Side-chain requirements for a minibinder against a bacterial isochorismatase family protein

A protein surface that mixes aromatic rings with charged groups poses a problem of balance: a binder must cover the nonpolar patches while compensating any polar group that it deprives of water. The site considered here, on a bacterial isochorismatase family protein, sets phenylalanines and leucines among arginine, lysine and glutamate side chains.

Target sequence: MSNRLLDREHSFLLIIDIQEKFLPVLDDIEHVIQNAGILIQAALQLDIPIVVSEQFPRGLGSTVETLRNLLPQHVKTFEKTSFSCLGDLRLTNYIKSLKRQQAIIAGIETHICVNQTTHHLLECGFEPHIIADAVTSRTQQNHDAGLRKMESSRAIISSTEIALFELLRGSSHPMFKDIQKLVK

Starting minibinder of 94 residues: GEEELRELVEEEGEDVIRATLSSMEFKMNMLGDKAHLEIDVKEFVKNPGNRLYLLRFAVDRYAEILQARGYSDEEISFILDVFYDFFEAWVASQ

Predicted starting complex, target first:
Amino acid sequence: MSNRLLDREHSFLLIIDIQEKFLPVLDDIEHVIQNAGILIQAALQLDIPIVVSEQFPRGLGSTVETLRNLLPQHVKTFEKTSFSCLGDLRLTNYIKSLKRQQAIIAGIETHICVNQTTHHLLECGFEPHIIADAVTSRTQQNHDAGLRKMESSRAIISSTEIALFELLRGSSHPMFKDIQKLVK
Amino acid sequence: GEEELRELVEEEGEDVIRATLSSMEFKMNMLGDKAHLEIDVKEFVKNPGNRLYLLRFAVDRYAEILQARGYSDEEISFILDVFYDFFEAWVASQ
């Protein structure tokens, strides 16, 4: 990529570990679910691949119902035991098979699974875009530290609205009105 | 077989949990306050968030150990299911 704007032909959406058992534990999780839902709906309308991860769902629960209801059956959900998505071979191979260098990242927690996945993606030559209003941690301090660490490592810190406008490029895009409604 | 894998968890499950607790002691900023796990494991596990994080970190640790020992993905999945049951019983016993 010669610039760092998201391109619908080179991007995929990665939803990391937004699981039911975190609902009573994470203060900002409802905001994250809302923004991840916006990103899912935009990705579906723009034909951007979506990849979902769950850490040990037997113990941590499935992807939250709100997001599950937005995901069509063909979207693959991968179970892992590792923090990093790239710590799981099947998930790593699937991500690489997409042939898409730009990772749009939402999920939990900013400083654990998101942070470690981002660093592994960078090592593999991907361009991670961390959607700051679609990631969270149990504490604000860890959320902020995670974002700063990923930015220091040259990941791109973005937002839901930044990502959508980059993918649309302009108001004349046929999907602009439909996507704009998601953020209003 | 399955009986052998259940025995494995009975033999080492608590060691996995306690090693995980020790590691969490150095990550006290995740808990918001400085907690010394050696002082009060019973109080630590009463908090649902602490239990969730202990399980989450223990599963990551145990899976890595089992992978390094050469267990198959299917065996690891079974062992971790047994470990989850062990973990819940261990928490209840505190």
């Amino acid at each position: 990529m010669s610039n760092r704007l998201l391109d619908r032909e080179h991007s995929f959406l990665l939803i990391i570990d937004i699981q039911e058992k975190f609902l009573p534990v994470l203060d900002d999780i409802e905001h994250v679910i809302q923004n991840a839902g916006i990103l899912i709906q935009a990705a579906l309308q723009l034909d951007i691949p979506i990849v979902v991860s769950e850490q040990f769902p037997r113990g941590l629960g499935s992807t939250v119902e709100t997001l599950r209801n937005l995901l069509p059956q063909h979207v693959k959900t991968f179970e892992k035991t590792s923090f990093s998505c790239l710590g799981d071979l099947r998930l790593t191979n699937y991500i690489k098979s997409l042939k898409r260098q730009q990772a749009i990242i939402a999920g939990i927690e900013t400083h654990i699974c998101v942070n470690q996945t981002t660093h592994h993606l960078l090592e593999c030559g991907f361009e991670p875009h961390i959607i700051a209003d679609a990631v969270t941690s149990r504490t604000q301090q860890n959320h902020d530290a995670g974002l700063r660490k990923m930015e220091s490592s040259r990941a791109i810190i973005s937002s839901t609205e930044i990502a959508l406008f980059e993918l649309l490029r302009g108001s004349s895009h046929p999907m602009f009105k439909d996507i704009q409604k998601l953020v209003k | 077989g399955e009986e052998e894998l259940r025995e494995l968890v009975e033999e080492e499950g608590e060691d996995v949990i306690r090693a995980t607790l020790s590691s969490m002691e150095f990550k006290m900023n995740m808990l918001g306050d400085k907690a010394h796990l050696e002082i009060d494991v019973k109080e630590f596990v009463k908090n649902p968030g602490n239990r969730l994080y202990l399980l989450r970190f223990a599963v990551d640790r145990y899976a890595e150990i089992l992978q390094a020992r050469g267990y198959s993905d299917e065996e690891i999945s079974f062992i971790l299911d047994v470990f989850y049951d062990f973990f819940e019983a261990w928490v209840a016993s505190q």

All structures and changes in binding described here come from computation, not from measurement. The starting binder meets the site through helices 4 and 5. Each step makes one or more substitutions in the template, meaning the best design so far. Target residues are labelled as such, and all others belong to the binder.

1. D81K reverses a charge on helix 5, where Asp81 forms a salt bridge and a backbone hydrogen bond with target Arg58. The substitution is predicted to destabilize the complex and is discarded. Lys81 lies against the same arginine, so repulsion probably replaces attraction. Ala63 also loses contact with target Thr81.

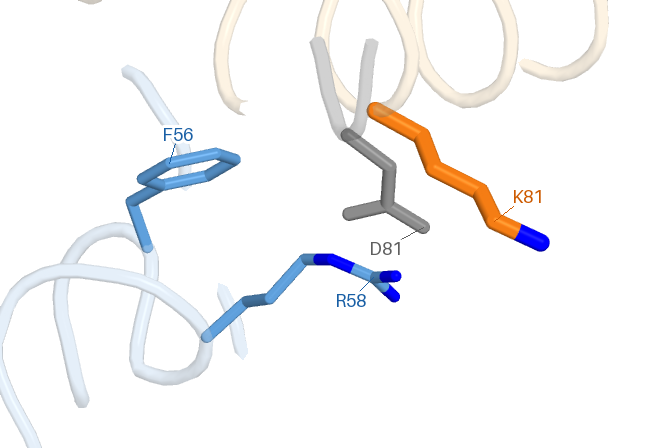
D81K beside target Phe56 and Arg58, with the old side chain in gray, the new one in orange and target residues in blue. Dashes in these pictures mark polar contacts in a single prediction; a bond that most other predictions lack is treated as absent in the text.

2. R56M and D85E are made together. Arg56 on helix 4 contacts target Phe22, Gln55, Leu60 and Phe83, hydrogen bonding to that glutamine and pairing with target Glu109; Asp85 on helix 5 pairs with target Arg58. Computed binding goes up, and both substitutions enter the template. Met56 retains contact with target Gln55, Leu60 and Phe83, while Glu85 has no steady partner in this model. The Ala63 contact and the Asp81 backbone hydrogen bond lapse. Methionine may be cheaper to bury than arginine, although the two substitutions cannot be credited separately.

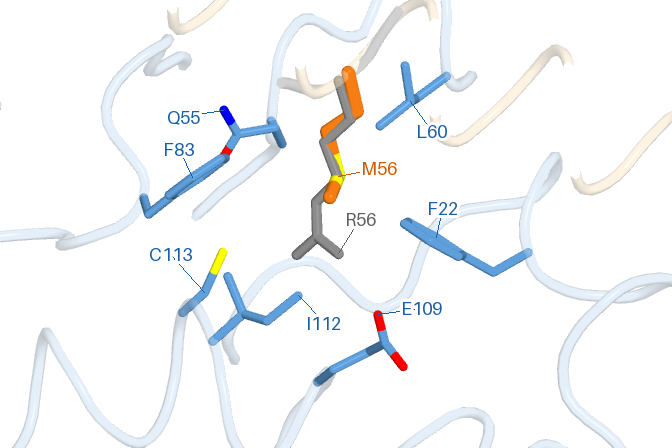
R56M among target Phe22, Gln55, Leu60, Phe83 and Glu109.

3. F57Y adds a hydroxyl to a helix 4 ring that rests on target Phe83. Computed binding is essentially unchanged, and the template keeps Phe57. Tyrosine makes the same contact, which suggests that the hydroxyl finds room but no useful partner.

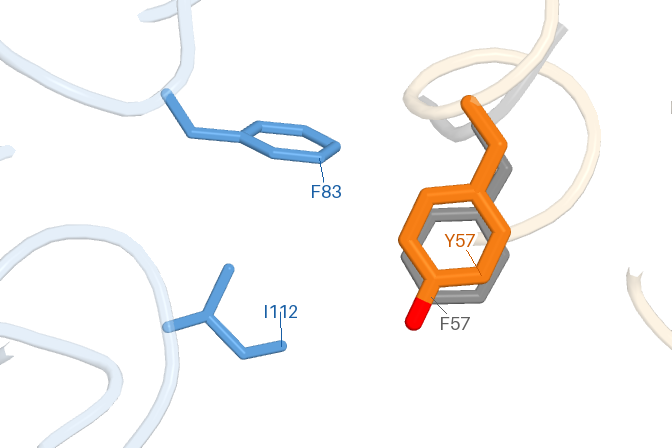
F57Y beside target Phe83 and Ile112.

4. L52H and L55A replace two leucines of helix 4. Leu52 lies against target Lys21, Phe22 and Leu60, and Leu55 against target Phe56, Gly59 and Leu60. The variant is far inferior by the score and is set aside. His52 no longer reaches target Phe22, Ala55 makes no lasting contact, and Tyr84 parts from target Arg58. Lost nonpolar coverage is the likely cause, though the share of each substitution is unknown.

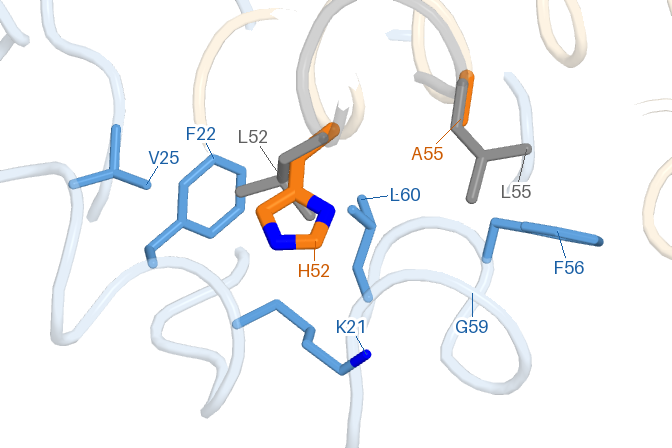
L52H and L55A with target Lys21, Phe22, Phe56, Gly59 and Leu60.

5. S77H and Y84F alter helix 5, where Ser77 has no regular partner and Tyr84 covers target Phe56, Arg58 and Gly59. The pair is level with the template by the score and is not adopted. Phe84 preserves the ring's contacts, and His77 only grazes target Glu79. The tyrosine hydroxyl therefore seems dispensable.

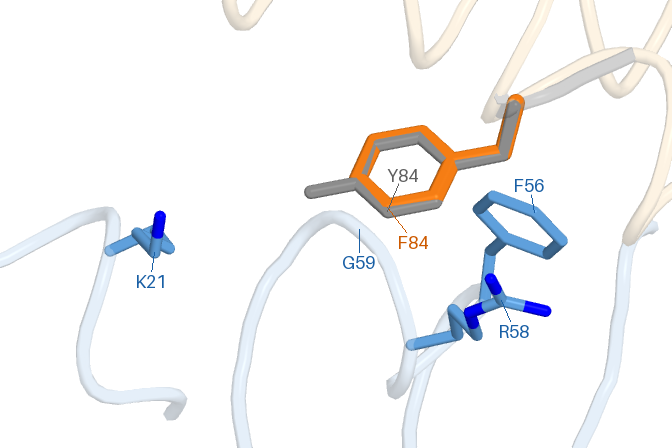
Y84F near target Lys21, Phe56, Arg58 and Gly59.

6. A63S places a hydroxyl on helix 4, where Ala63 lightly brushes target Thr81. The predicted stability of the complex hardly moves, so alanine stays. Ser63 hydrogen bonds to that threonine, and Ser77 gains a backbone hydrogen bond with target Arg58. These bonds may do no more than repay the loss of similar bonds to water.

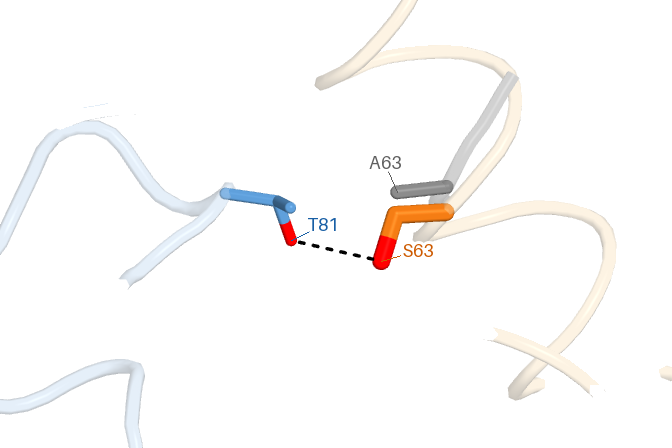
A63S next to target Thr81.

7. D60S removes a carboxylate from helix 4, where Asp60 sits against target Phe83. This substitution is predicted to stabilize the complex and is carried forward. Ser60 keeps the ring contact and hydrogen bonds to the backbone of target Thr81. The bond may help, but a plausible source of the gain is that a charge no longer has to shed water beside a nonpolar ring.

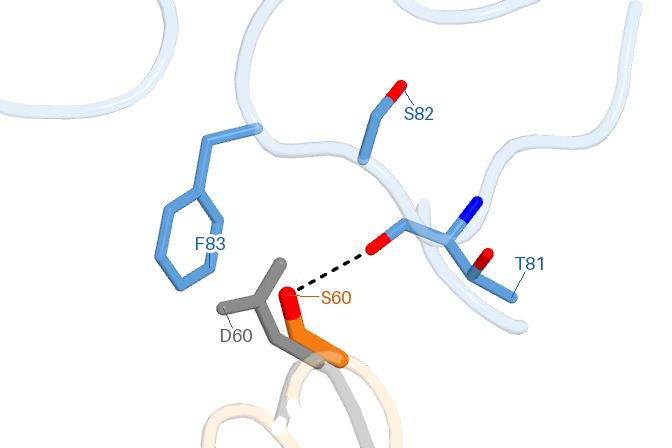
D60S alongside target Thr81, Ser82 and Phe83.

8. V41T exchanges a methyl group for a hydroxyl on helix 3, where Val41 makes no persistent contact with the target. Computed binding holds about steady, and the template is retained. Thr41 is equally uninvolved, as might be expected of a similarly shaped residue away from the interface.

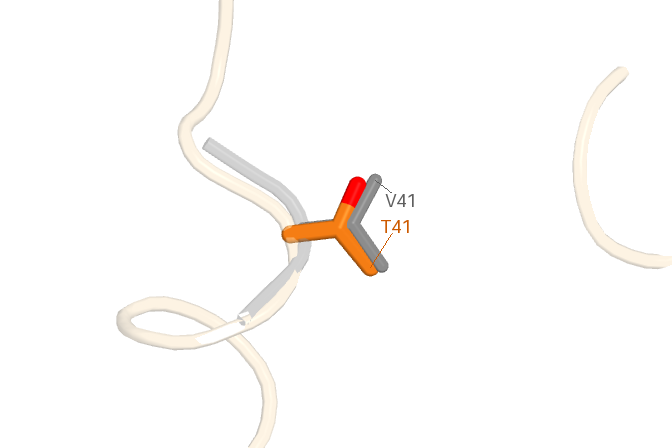
V41T, with no target residue near enough to be drawn.

9. G49S adds a side chain on helix 4, where Gly49 only skims target Val25 and Arg138. The result is comparable by the score, and glycine remains. Ser49 leans on the valine and hydrogen bonds to the arginine, but contacts at this apparently peripheral position may be too exposed to add much.

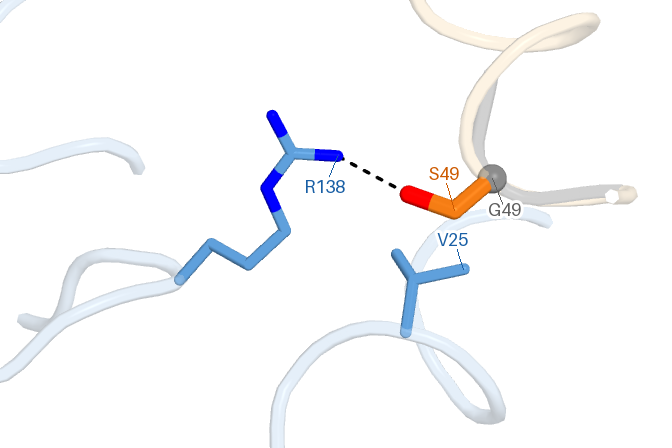
G49S with target Val25 and Arg138.

10. A63H introduces an imidazole ring where Ala63 of helix 4 now rests against target Thr81. Computed binding goes down, and the substitution is dropped. His63 both touches the threonine and hydrogen bonds to it, so the contacts alone do not explain the loss. Since serine is tolerated here, the ring may be too bulky to settle without strain.

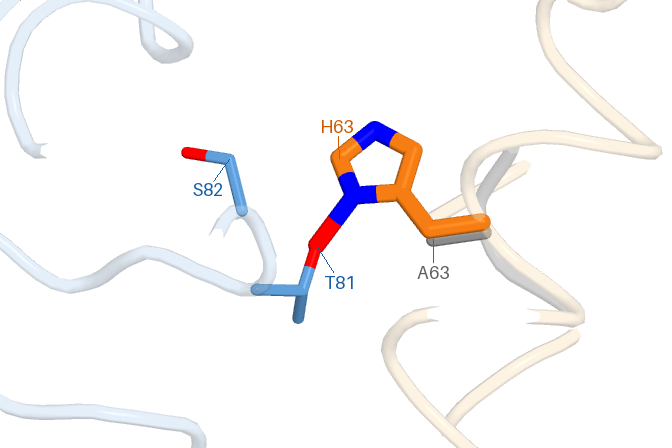
A63H beside target Thr81 and Ser82.

11. L37E puts an acid in a binder loop, at a leucine with no steady target contact. The variant is superior by the score and becomes the template. Glu37 does not engage the target either, but Asn29 on helix 2 gains a hydrogen bond to target His111 and a backbone hydrogen bond with target Arg138. The benefit thus appears indirect, perhaps arising from a shift in the loop that repositions helix 2.

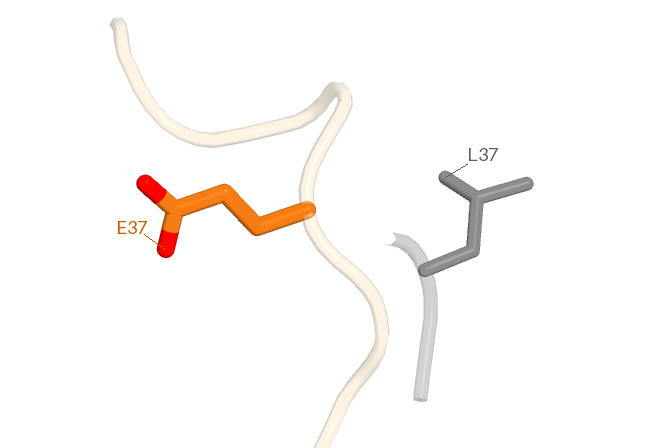
L37E, with no target residue within drawing distance.

12. M30A shortens a helix 2 residue that grazes target Arg138, while F57W enlarges the helix 4 ring now lying on target Phe83 and Ile112. Together they are predicted to destabilize the complex, and neither is kept. Ala30 has no stable contact, and Trp57 retains only target Phe83. Ser77 gains hydrogen bonds with target Arg58, but the Asn29 bonds disappear, as does a salt bridge to that arginine which Glu85 makes in the template. Either substitution could be shifting the binder on the site.

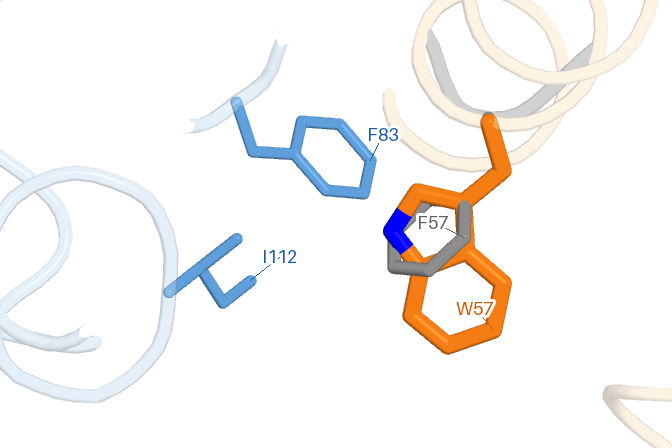
F57W beside target Phe83 and Ile112.

13. Y53V and M56Y move an aromatic ring along helix 4. Tyr53 contacts target Phe22, Glu109 and Arg138, with a hydrogen bond to the glutamate; Met56 contacts target Gln55, Leu60 and Phe83. Computed binding goes down sharply, and the template stands. Tyr56 additionally reaches target Phe22 and Cys113 and hydrogen bonds to target Asp17, whereas Val53 touches only target Arg138, and Asn29 loses its backbone bond. Lost interactions at position 53, crowding at position 56, or both may be responsible.

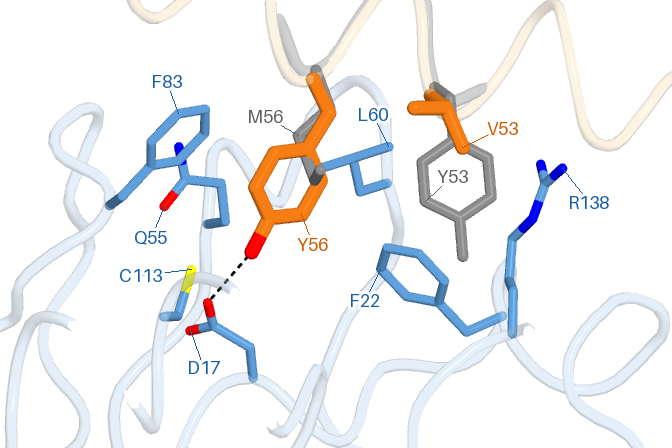
Y53V and M56Y among target Asp17, Phe22, Gln55, Leu60, Phe83, Cys113 and Arg138.

14. N29K replaces the helix 2 asparagine that hydrogen bonds with target His111 and Arg138. The variant is inferior by the score, so Asn29 is retained. Lys29 finds no lasting partner, and the Glu85 salt bridge to target Arg58 is lost. A long, positive side chain is probably a poor stand-in for a compact amide near an arginine.

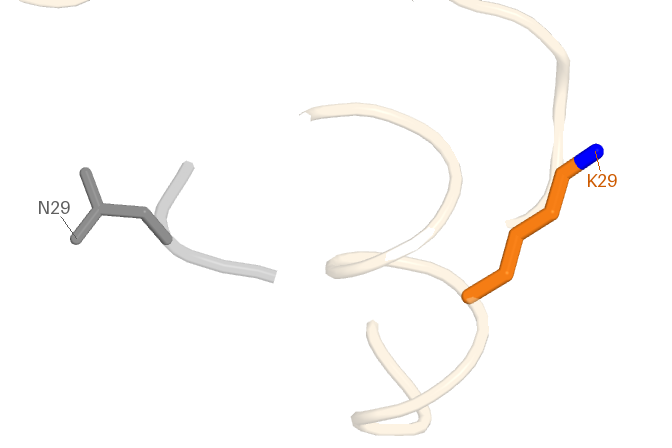
N29K, with the old binder overlaid on the new pose and no target residue close enough to be drawn.

15. S60D restores the original aspartate on helix 4, where Ser60 touches target Phe83 and bonds to the backbone of target Thr81. The reversion is predicted to destabilize the complex and is rejected. Asp60 keeps the ring contact without the hydrogen bond, while Leu80 gains contact with target Thr81. As in step 7, a carboxylate seems poorly suited to this position.

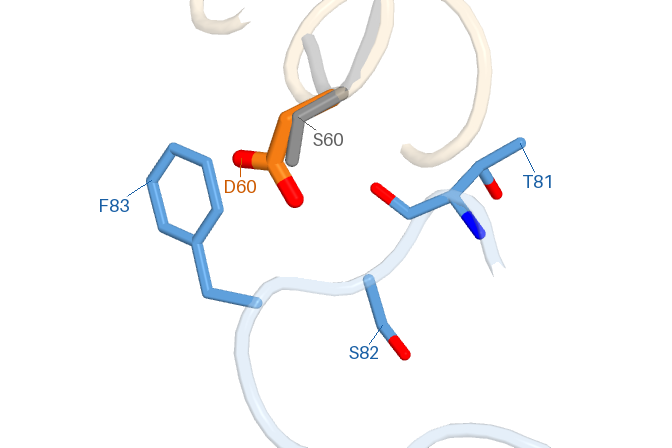
S60D alongside target Thr81, Ser82 and Phe83.

16. Y53H puts a smaller ring in place of the helix 4 tyrosine that meets target Phe22, Glu109 and Arg138. Computed binding is about the same, and the template keeps tyrosine. His53 gives up the phenylalanine contact but hydrogen bonds to both charged residues, so polar interactions may make up for the reduced packing.

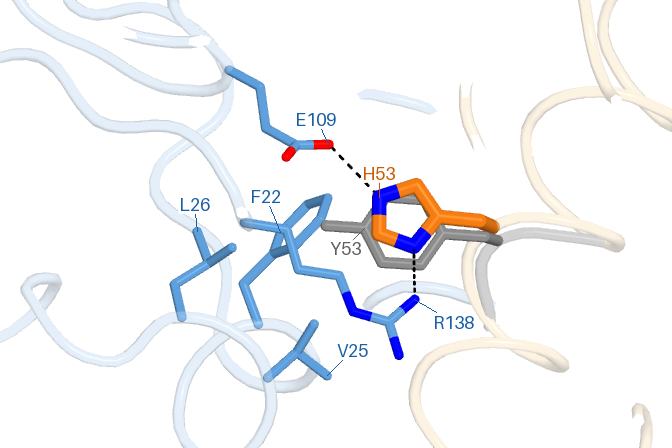
Y53H near target Phe22, Val25, Leu26, Glu109 and Arg138.

17. S60Q lengthens the helix 4 serine that engages target Thr81 and Phe83, and E85D shortens the helix 5 acid paired with target Arg58. The variant is roughly equivalent by the score and is not adopted. Asp85 maintains the salt bridge, while Gln60 touches target Phe83 without the backbone bond. Unless the two effects cancel, neutrality at position 60 probably matters more than that bond.

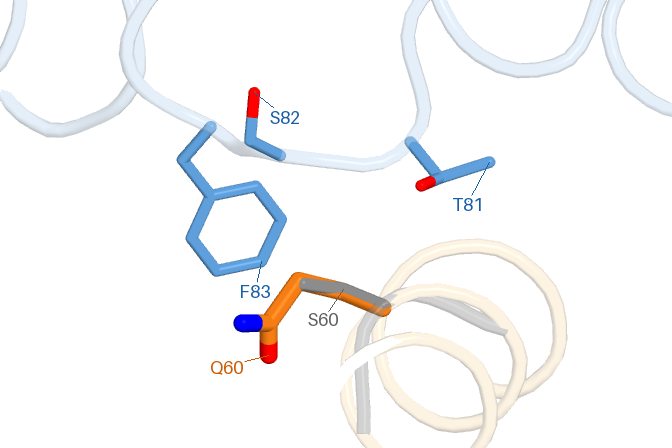
S60Q alongside target Thr81, Ser82 and Phe83.

The best design is the template established in step 11, which carries L37E, R56M, D60S and D85E. It is far superior to the starting binder by the score, and its interface is predicted with confidence.

Final sequence: GEEELRELVEEEGEDVIRATLSSMEFKMNMLGDKAHEEIDVKEFVKNPGNRLYLLMFAVSRYAEILQARGYSDEEISFILDVFYEFFEAWVASQ

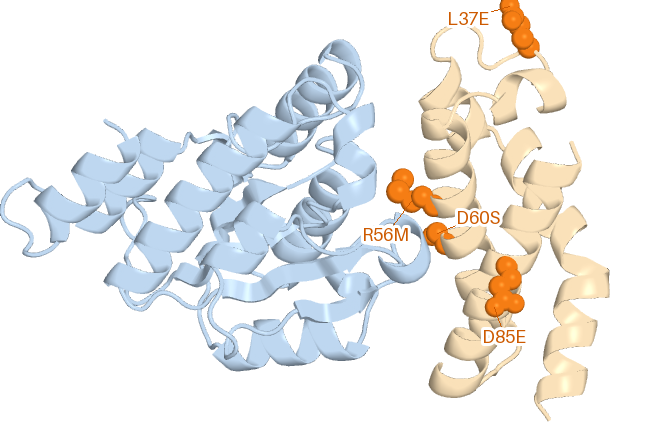
The whole final complex, with the target in pale blue, the binder in pale orange and side chains that differ from the start as orange spheres.

The predictions favor a largely nonpolar face on helix 4. Leu52 and Leu55 cover target Phe22, Phe56 and Leu60, Met56 and Phe57 meet target Phe83, and position 53 supplies a ring, tyrosine or histidine, that hydrogen bonds to target Glu109. Position 60 is best left uncharged and position 63 small. Val59 and Leu80 also lie on target Phe56, although neither is varied. On helix 5, the favored arrangement surrounds target Arg58 with Asp81, an aromatic ring at position 84 and either acid at position 85. Asn29 adds polar contacts with target His111 and Arg138, apparently helped by Glu37.

The predictions disfavor lysine at positions 29 and 81, aspartate at 60 and histidine at 63. On the evidence of paired substitutions only, they also argue against replacing both Leu52 and Leu55, moving the ring from position 53 to 56, and combining Trp57 with Ala30. Extra hydrogen bonds alone bring no reliable gain in computed binding; the favored designs preserve nonpolar coverage and match their charges to the neighbouring target surface.